Supplementary Note: Sequence Variants of a Nanobody Directed at a Bacteriovorax Globin

The target was a globin of the protozoan/cyanobacterial family from an unclassified Bacteriovorax.

Target sequence: MNSEKDHILQVVRSFYAIAINDVFIGYHFRKISSDPNGHKTIHSDLGAFEDHIPKVVDFWASQLIEGHTPEFNRPNVLKIHEYLKIRRGEVGRWIVLFKENLSKHQSEETKSFNQRWLAKIDLFEAAFIKYYFSAK

Starting nanobody: EVQLVESGGGLVQAGGSLRLSCAASGSISLGFYRRWYRQAPGKQRELVASIWSDGSTNYVDSVKGRFTISRDNAENTLYLQMNSLKPEDTAVYYCWDPDVGLVSDSYWGQGTQVTVSS

This is the structural model for those sequences.
Amino acid sequence: MNSEKDHILQVVRSFYAIAINDVFIGYHFRKISSDPNGHKTIHSDLGAFEDHIPKVVDFWASQLIEGHTPEFNRPNVLKIHEYLKIRRGEVGRWIVLFKENLSKHQSEETKSFNQRWLAKIDLFEAAFIKYYFSAK
Amino acid sequence: EVQLVESGGGLVQAGGSLRLSCAASGSISLGFYRRWYRQAPGKQRELVASIWSDGSTNYVDSVKGRFTISRDNAENTLYLQMNSLKPEDTAVYYCWDPDVGLVSDSYWGQGTQVTVSS
């Protein structure tokens, strides 16, 4: 249980380090940065997300870890992204970066866990596409 | 938004039984595992029972042998059969599903009150 949550934290922190500086989607992450000047720079420090990362870890723990009780009662992942006006190609970019990052954290211990995570990512992608881009 | 709606609570004497039900508002396929939680006055919400899509179950020790979690995938409904109820089972009972986290403003619905009198 604790090792699974530590794995989630490691993957999430690694992903944010990649995503906040990505030329295609990084600007969305800079909008949610704790740094008041984060939206004005191409490069942002991971420390600007210290308040955000625990909520993301809690979300994934609630999806993936048997017996994990959510600590933050602000789910509705689809609705909370509405203000970002995410484009369809950006969903695809996010998925690619996340899956590539997840593969860098694979070991014999995490292989089964990561397979469940990939299945959730596919579900998440489909839900995003349906919510934002269906029946425009 | 989709919400989980609990029902079946009430006032019952110690030793009695109740059957709780949980349905999603709207046409959502609930996830691969589902849970019942409870929250007694002044206490934190605690896990009571869980059931996986393959039918396997887990229970907190205090309810083993007395409570049975089950699911009806055709009706998209989760149940908790509570037998041999004790005053310490008095709580608001909540169902939970991880997929609600994508589409609902809260993991938690209103719950259903269970009160067990001695």

Every structure and every outcome described here was computed, not measured, so all statements about binding are predictions.

1. The starting nanobody was the first incumbent; numbering runs sequentially along each chain as shown. Variant 1 carried one CDR3 replacement, L102→Q. L102 paired backbone to backbone with the target's V77 and L78, and its side chain lay against the target's V77 and F124. It was through L102→Q that the binder was modified, and its predicted affinity for the target fell. No reliable pose was obtained, so the new contacts are unknown. A polar amide may have suited these nonpolar neighbours less well than leucine did. The incumbent was unchanged.

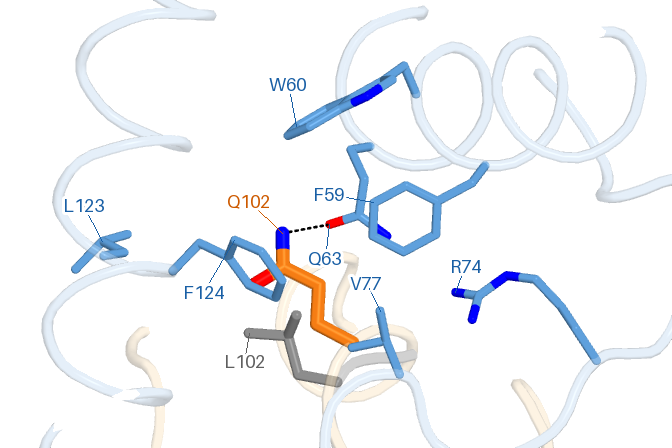
Close-up of L102→Q, with the old side chain in gray, the new one in orange and the target's F59, W60, Q63, R74, V77, L123 and F124 in blue. Throughout, dashed lines are the polar contacts of just the one model drawn; the text goes by what most predictions agree on, which may be fewer bonds.

2. Variant 2 carried D105→L, also in CDR3. D105 formed a hydrogen bond to the target's N76 and a salt bridge with its K79. Annotation for the binder: D105→L was predicted to make it bind the target worse. The model did not place the variant dependably. Leucine has neither the charge nor the hydrogen-bonding ability of aspartate, which probably cost both contacts. The starting nanobody remained the incumbent.

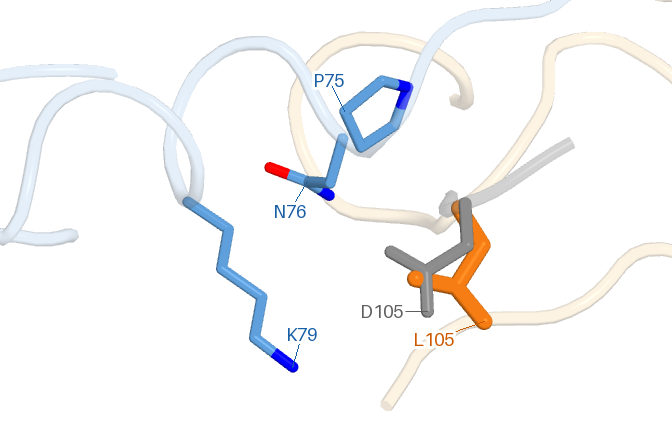
Close-up of D105→L, with the target's P75, N76 and K79.

3. Variant 3 combined three CDR3 replacements, G101→N, L102→R and D105→G. G101 paired through its backbone with the target's N76 and V77; L102 and D105 made the contacts already described. What the trio did, basically, was reduce predicted binding. The resulting pose was too uncertain to read. Loss of the acidic side chain at 105 is one plausible contributor, but the three effects cannot be separated. The incumbent stood.

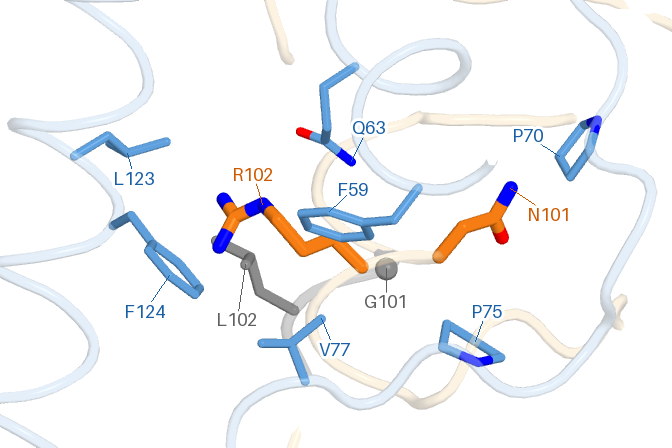
Close-up of L102→R and G101→N, with the variant laid onto the earlier design's pose and the target's F59, Q63, P70, P75, V77, L123 and F124 drawn.

4. Variant 4 combined L30→I and Y33→L in CDR1 with S104→T in CDR3. L30 had no steady contact with the target. The side chain of Y33 hydrogen-bonded to the backbone of the target's S62, and S104 paired backbone to backbone with the target's N76. With these replacements introduced into the binder, binding to the target was predicted to weaken. No trustworthy contacts were available afterwards. Leucine cannot make tyrosine's side-chain hydrogen bond, although nothing here shows that this loss was decisive. The incumbent was retained.

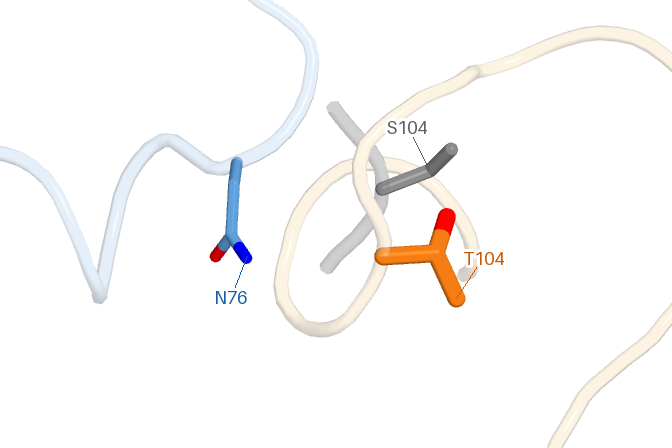
Close-up of S104→T, with the target's N76.

5. Variant 5 combined R35→Y in CDR1, W52→N in CDR2 and P98→H in CDR3. The R35 side chain hydrogen-bonded to the backbone of the target's I65 and H68. W52 lay against the target's E66, while P98 rested on the target's Q63 and hydrogen-bonded to it through its own backbone. Note on the trio: predicted binding went down. The interface could not be resolved with confidence. Removing a positive charge at 35 and a large aromatic surface at 52 may each have contributed. The incumbent did not change.

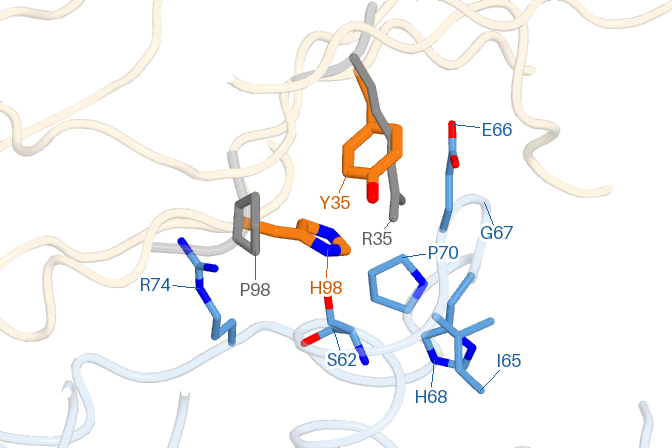
Close-up of P98→H and R35→Y, with the target's S62, I65, E66, G67, H68, P70 and R74.

6. Variant 6 combined Y33→L in CDR1, S50→P in CDR2 and L102→Q in CDR3. Y33 and L102 made the contacts given above, and S50 only grazed the target's E66. The binder bearing all three was predicted to stick to the target far better than the incumbent. L33 now lay against the target's L64 and P50 against its E66. Q102 kept its backbone pairing with V77 and L78 and rested on L78. F32 gained the target's R116 and A119, and R35 exchanged the backbone of H68 for that of E66. The backbone hydrogen bond from P98 to Q63 and the salt bridge from D105 to K79 disappeared. Nonpolar contact between L33 and L64 may have helped, but the gain belongs to the set; L102→Q alone had been predicted to weaken binding. All three replacements were carried forward in a new incumbent.

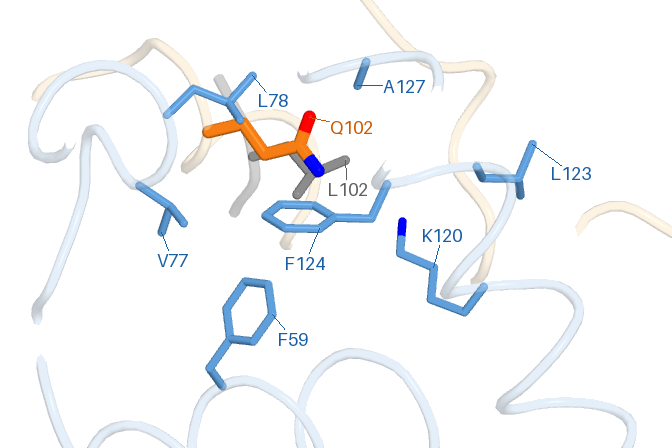
Close-up of L102→Q in the triple variant, with the target's F59, V77, L78, K120, L123, F124 and A127.

7. Variant 7 combined P50→S, G101→S and Q102→L, so two positions returned to their starting residues. P50 lay against the target's E66, G101 paired with the backbone of its N76 and V77, and Q102 paired with V77 and L78. It was through these three replacements that the binder was modified, and its predicted affinity for the target fell. S50 hardly reached E66. S101 kept its backbone pairing and added a hydrogen bond to Q63, while L102 kept its pairing and touched V77, L78 and F124. Contacts from L33 to L64, W96 to P70 and P98 to S62 were lost, though Y107 gained P70. Weaker packing away from the CDR3 changes may explain the result. The incumbent from variant 6 stayed.

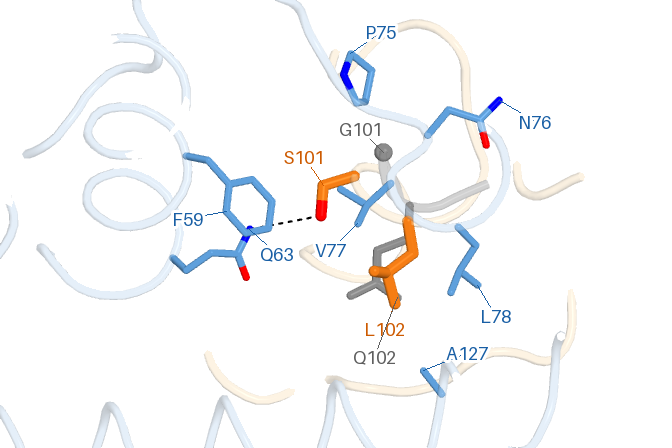
Close-up of Q102→L and G101→S, with the target's F59, Q63, P75, N76, V77, L78 and A127.

8. Variant 8 tested P50→V alone. P50, in CDR2, rested on the target's E66. Annotation for the binder: P50→V was predicted to make it bind the target far worse. No dependable pose emerged. Both side chains are nonpolar, so polarity does not explain the drop; proline's rigidity may matter, but the contacts cannot confirm it. P50 was kept.

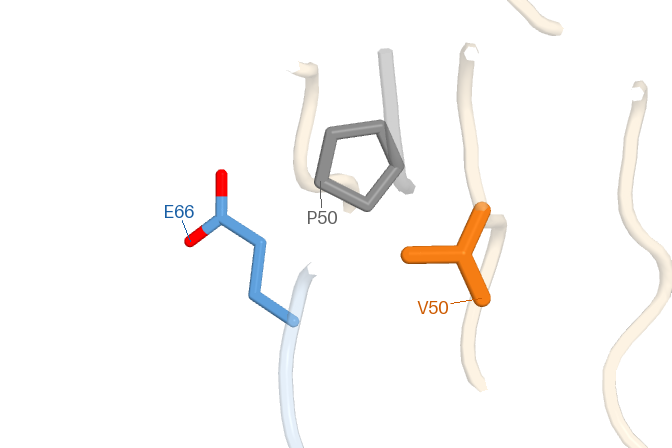
Close-up of P50→V, with the target's E66.

9. Variant 9 tested R35→G in CDR1. In the incumbent, the R35 side chain hydrogen-bonded to the backbone of the target's S62, I65 and E66. What R35→G did, basically, was reduce predicted binding by a large margin. The new interface could not be read reliably. Glycine has no side chain with which to make those hydrogen bonds, a likely reason for the loss. R35 was kept.

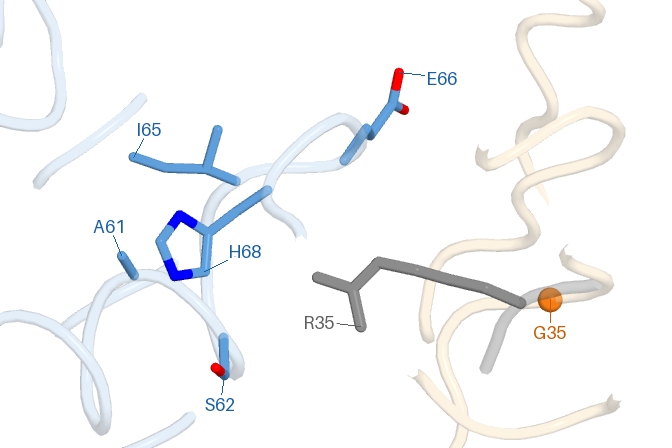
Close-up of R35→G, with the variant laid onto the earlier design's pose and the target's A61, S62, I65, E66 and H68 drawn.

10. Variant 10 tested W96→Y in CDR3. W96 lay against the target's S62 and P70. With W96→Y introduced into the binder, binding to the target was predicted to improve. Y96 hydrogen-bonded to S62 and still rested on P70, while framework residue Y37 lost its packing against T69. Tyrosine probably helped by keeping an aromatic face for the proline while adding a hydroxyl group. W96→Y was carried forward, giving a new incumbent.

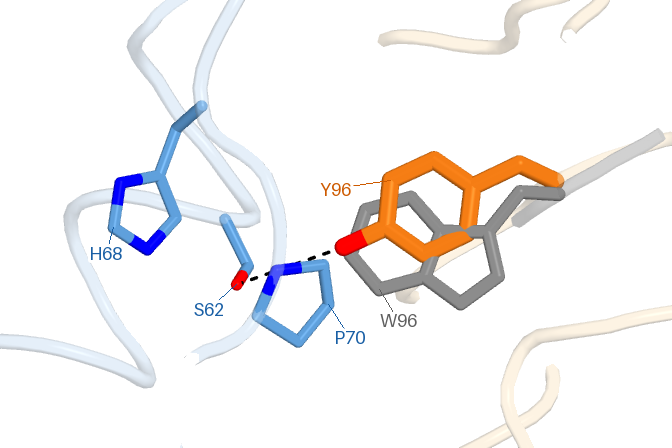
Close-up of W96→Y, with the target's S62, H68 and P70.

11. Variant 11 tested R35→K. As before, the R35 side chain hydrogen-bonded to the backbone of the target's S62, I65 and E66. Note on R35→K: predicted binding went up. The K35 side chain hydrogen-bonded to the backbone of I65, E66 and H68 and also lay against E66, whereas L33 no longer touched E66. Lysine preserved the positive charge beside an acidic residue, which may explain why it was tolerated; why it surpassed arginine is less clear. R35→K was carried forward, giving a new incumbent.

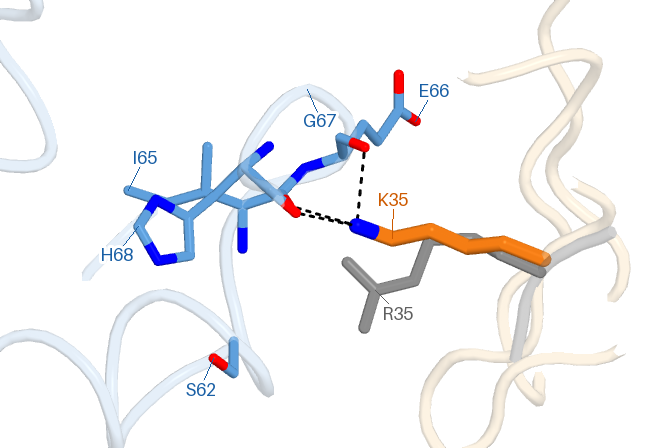
Close-up of R35→K, with the target's S62, I65, E66, G67 and H68.

12. Variant 12 combined Y96→N, D99→S and Y107→V, all in CDR3. Y96 hydrogen-bonded to the backbone of the target's S62 and rested on its P70, D99 formed a salt bridge with its K120, and Y107 also lay against P70. The binder bearing the trio was predicted to stick to the target far worse than the incumbent. Its contacts could not be established. The set removed two aromatic rings near a proline and one negative charge opposite a lysine, any of which could have mattered. The incumbent from variant 11 remained.

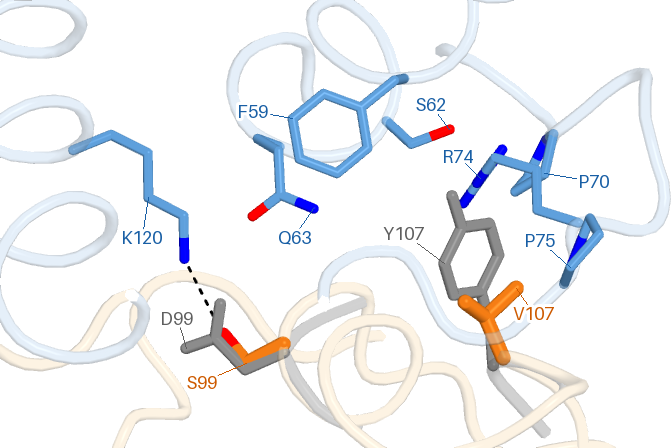
Close-up of Y107→V and D99→S, with the target's F59, S62, Q63, P70, R74, P75 and K120.

13. Variant 13 combined L33→H in CDR1 with Y96→R and D99→Y in CDR3. L33 lay against the target's L64; Y96 and D99 made the contacts just described. It was through these three replacements that the binder was modified, and its predicted affinity for the target fell sharply. Again, no firm pose was available. Tyrosine cannot maintain aspartate's salt bridge with K120, one possible cause among three. The incumbent was unaffected.

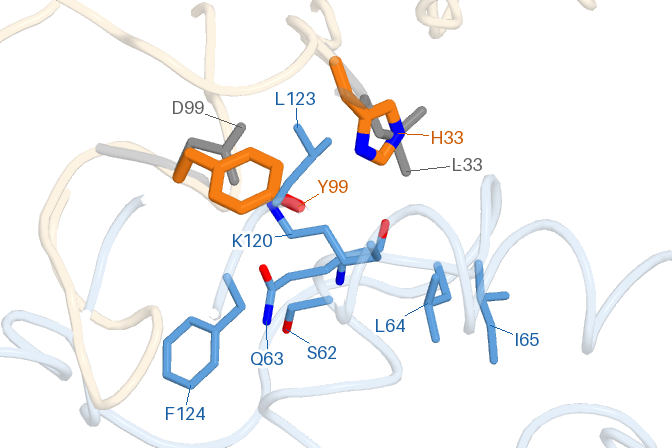
Close-up of L33→H and D99→Y, with the variant laid onto the earlier design's pose and the target's S62, Q63, L64, I65, K120, L123 and F124 drawn.

14. Variant 14 combined W52→Y in CDR2 with P98→K and D105→S in CDR3. W52 now lay against the target's L64, E66 and R116 and hydrogen-bonded to E66. P98 rested on S62 and Q63, and D105 hydrogen-bonded to N76. Annotation for the binder: the trio was predicted to make it bind the target far worse. The contacts that replaced these remained unclear. Tyrosine's smaller aromatic surface may have covered less of the site, but the effects were not isolated. The incumbent was kept.

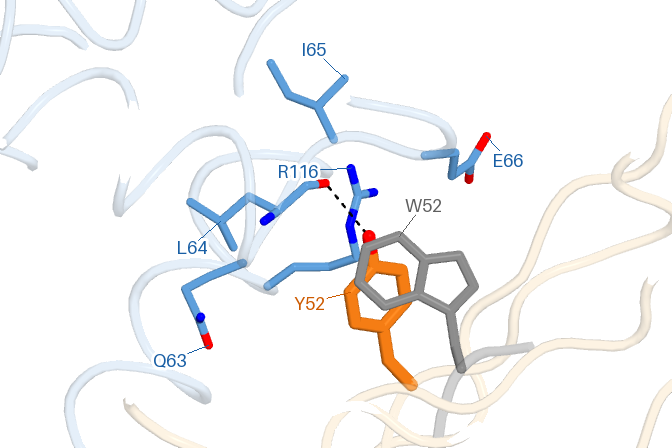
Close-up of W52→Y, with the target's Q63, L64, I65, E66 and R116.

15. Variant 15 tested S104→V in CDR3. S104 paired backbone to backbone with the target's N76. What S104→V did, basically, was reduce predicted binding. V104 lost that pairing and had only marginal contact with N73. Backbone pairing with V77 was also lost at G101 and Q102, as was the hydrogen bond from Y37 to T69. I28 gained contact with L78, and the backbone of D99 gained a hydrogen bond to N76. Valine's bulkier, nonpolar side chain may have disturbed this stretch of CDR3. S104 was kept.

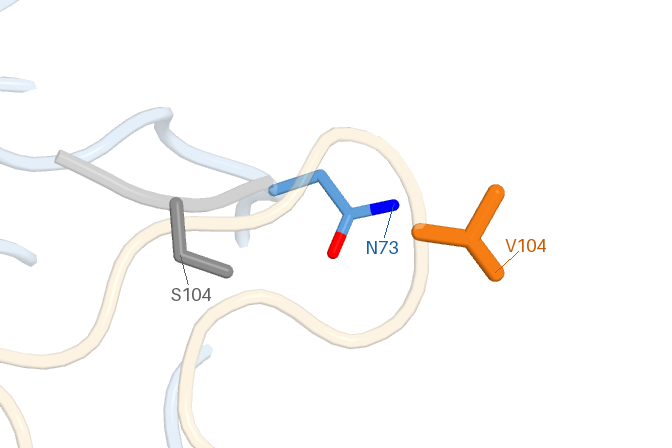
Close-up of S104→V, with the old binder laid onto the new pose and the target's N73 drawn.

16. Variant 16 tested W52→E alone. W52 made the contacts listed for variant 14. With W52→E introduced into the binder, binding to the target was predicted to weaken greatly. No confident set of new contacts was obtained. Glutamate lacks tryptophan's broad aromatic surface and would place a negative charge near the target's acidic E66, a plausible reason for the drop. W52 was kept.

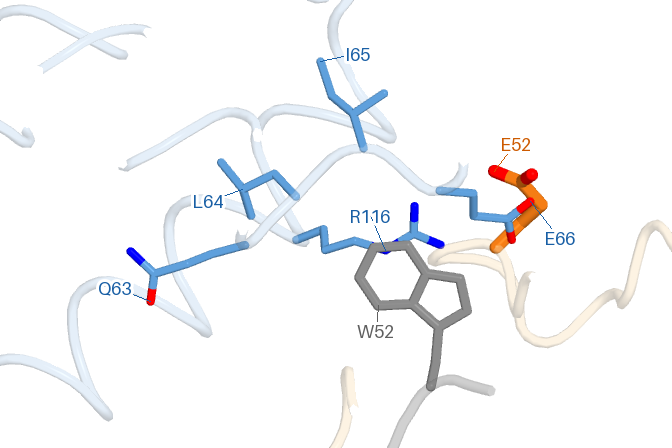
Close-up of W52→E, with the variant laid onto the earlier design's pose and the target's Q63, L64, I65, E66 and R116 drawn.

The overall best was therefore the incumbent from variant 11, which carried Y33→L, R35→K, S50→P, W96→Y and L102→Q and was predicted to bind far better than the starting nanobody.

Final nanobody: EVQLVESGGGLVQAGGSLRLSCAASGSISLGFLRKWYRQAPGKQRELVAPIWSDGSTNYVDSVKGRFTISRDNAENTLYLQMNSLKPEDTAVYYCYDPDVGQVSDSYWGQGTQVTVSS

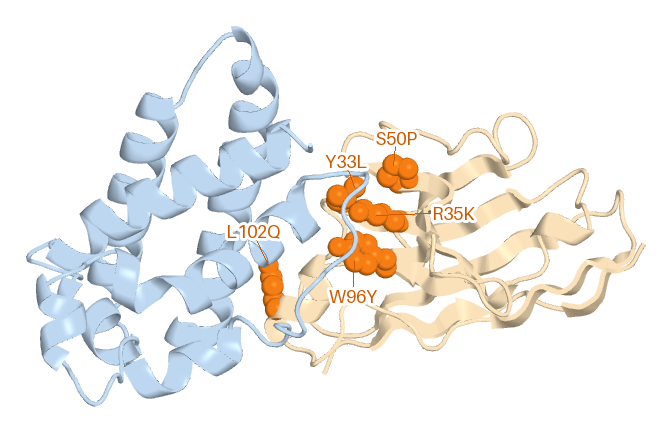
The whole final complex, with the target in pale blue, the binder in pale orange and the side chains that differ from the start as orange spheres.

What this target wants from a binder, as far as the predictions favor anything, is a mixed surface. Near the target's L64, E66 and R116, they favored a large aromatic side chain at position 52: glutamate alone was strongly disfavored, and asparagine and tyrosine appeared only in losing combinations. Position 35 favored a long, positively charged side chain that can reach the loop backbone around I65 and E66, with lysine ahead of arginine and glycine much worse. Proline was clearly preferred to valine at position 50. At position 96, tyrosine, which can meet both S62 and P70, was preferred to tryptophan.

An acidic residue at 99 suits the target's K120, but its replacements were never tested alone. At 105, aspartate was favored over leucine in the starting design, even though its salt bridge with K79 was later absent. Serine at 104 was preferred to valine, consistent with protecting the backbone pairing of CDR3 with N76 and V77. Leucine at 33 and glutamine at 102 succeeded together with proline at 50, so their separate value remains uncertain; glutamine at 102 was unfavorable alone in the starting design. The changes to avoid first are a negative charge at 52, loss of the side chain at 35 and valine at 50 or 104.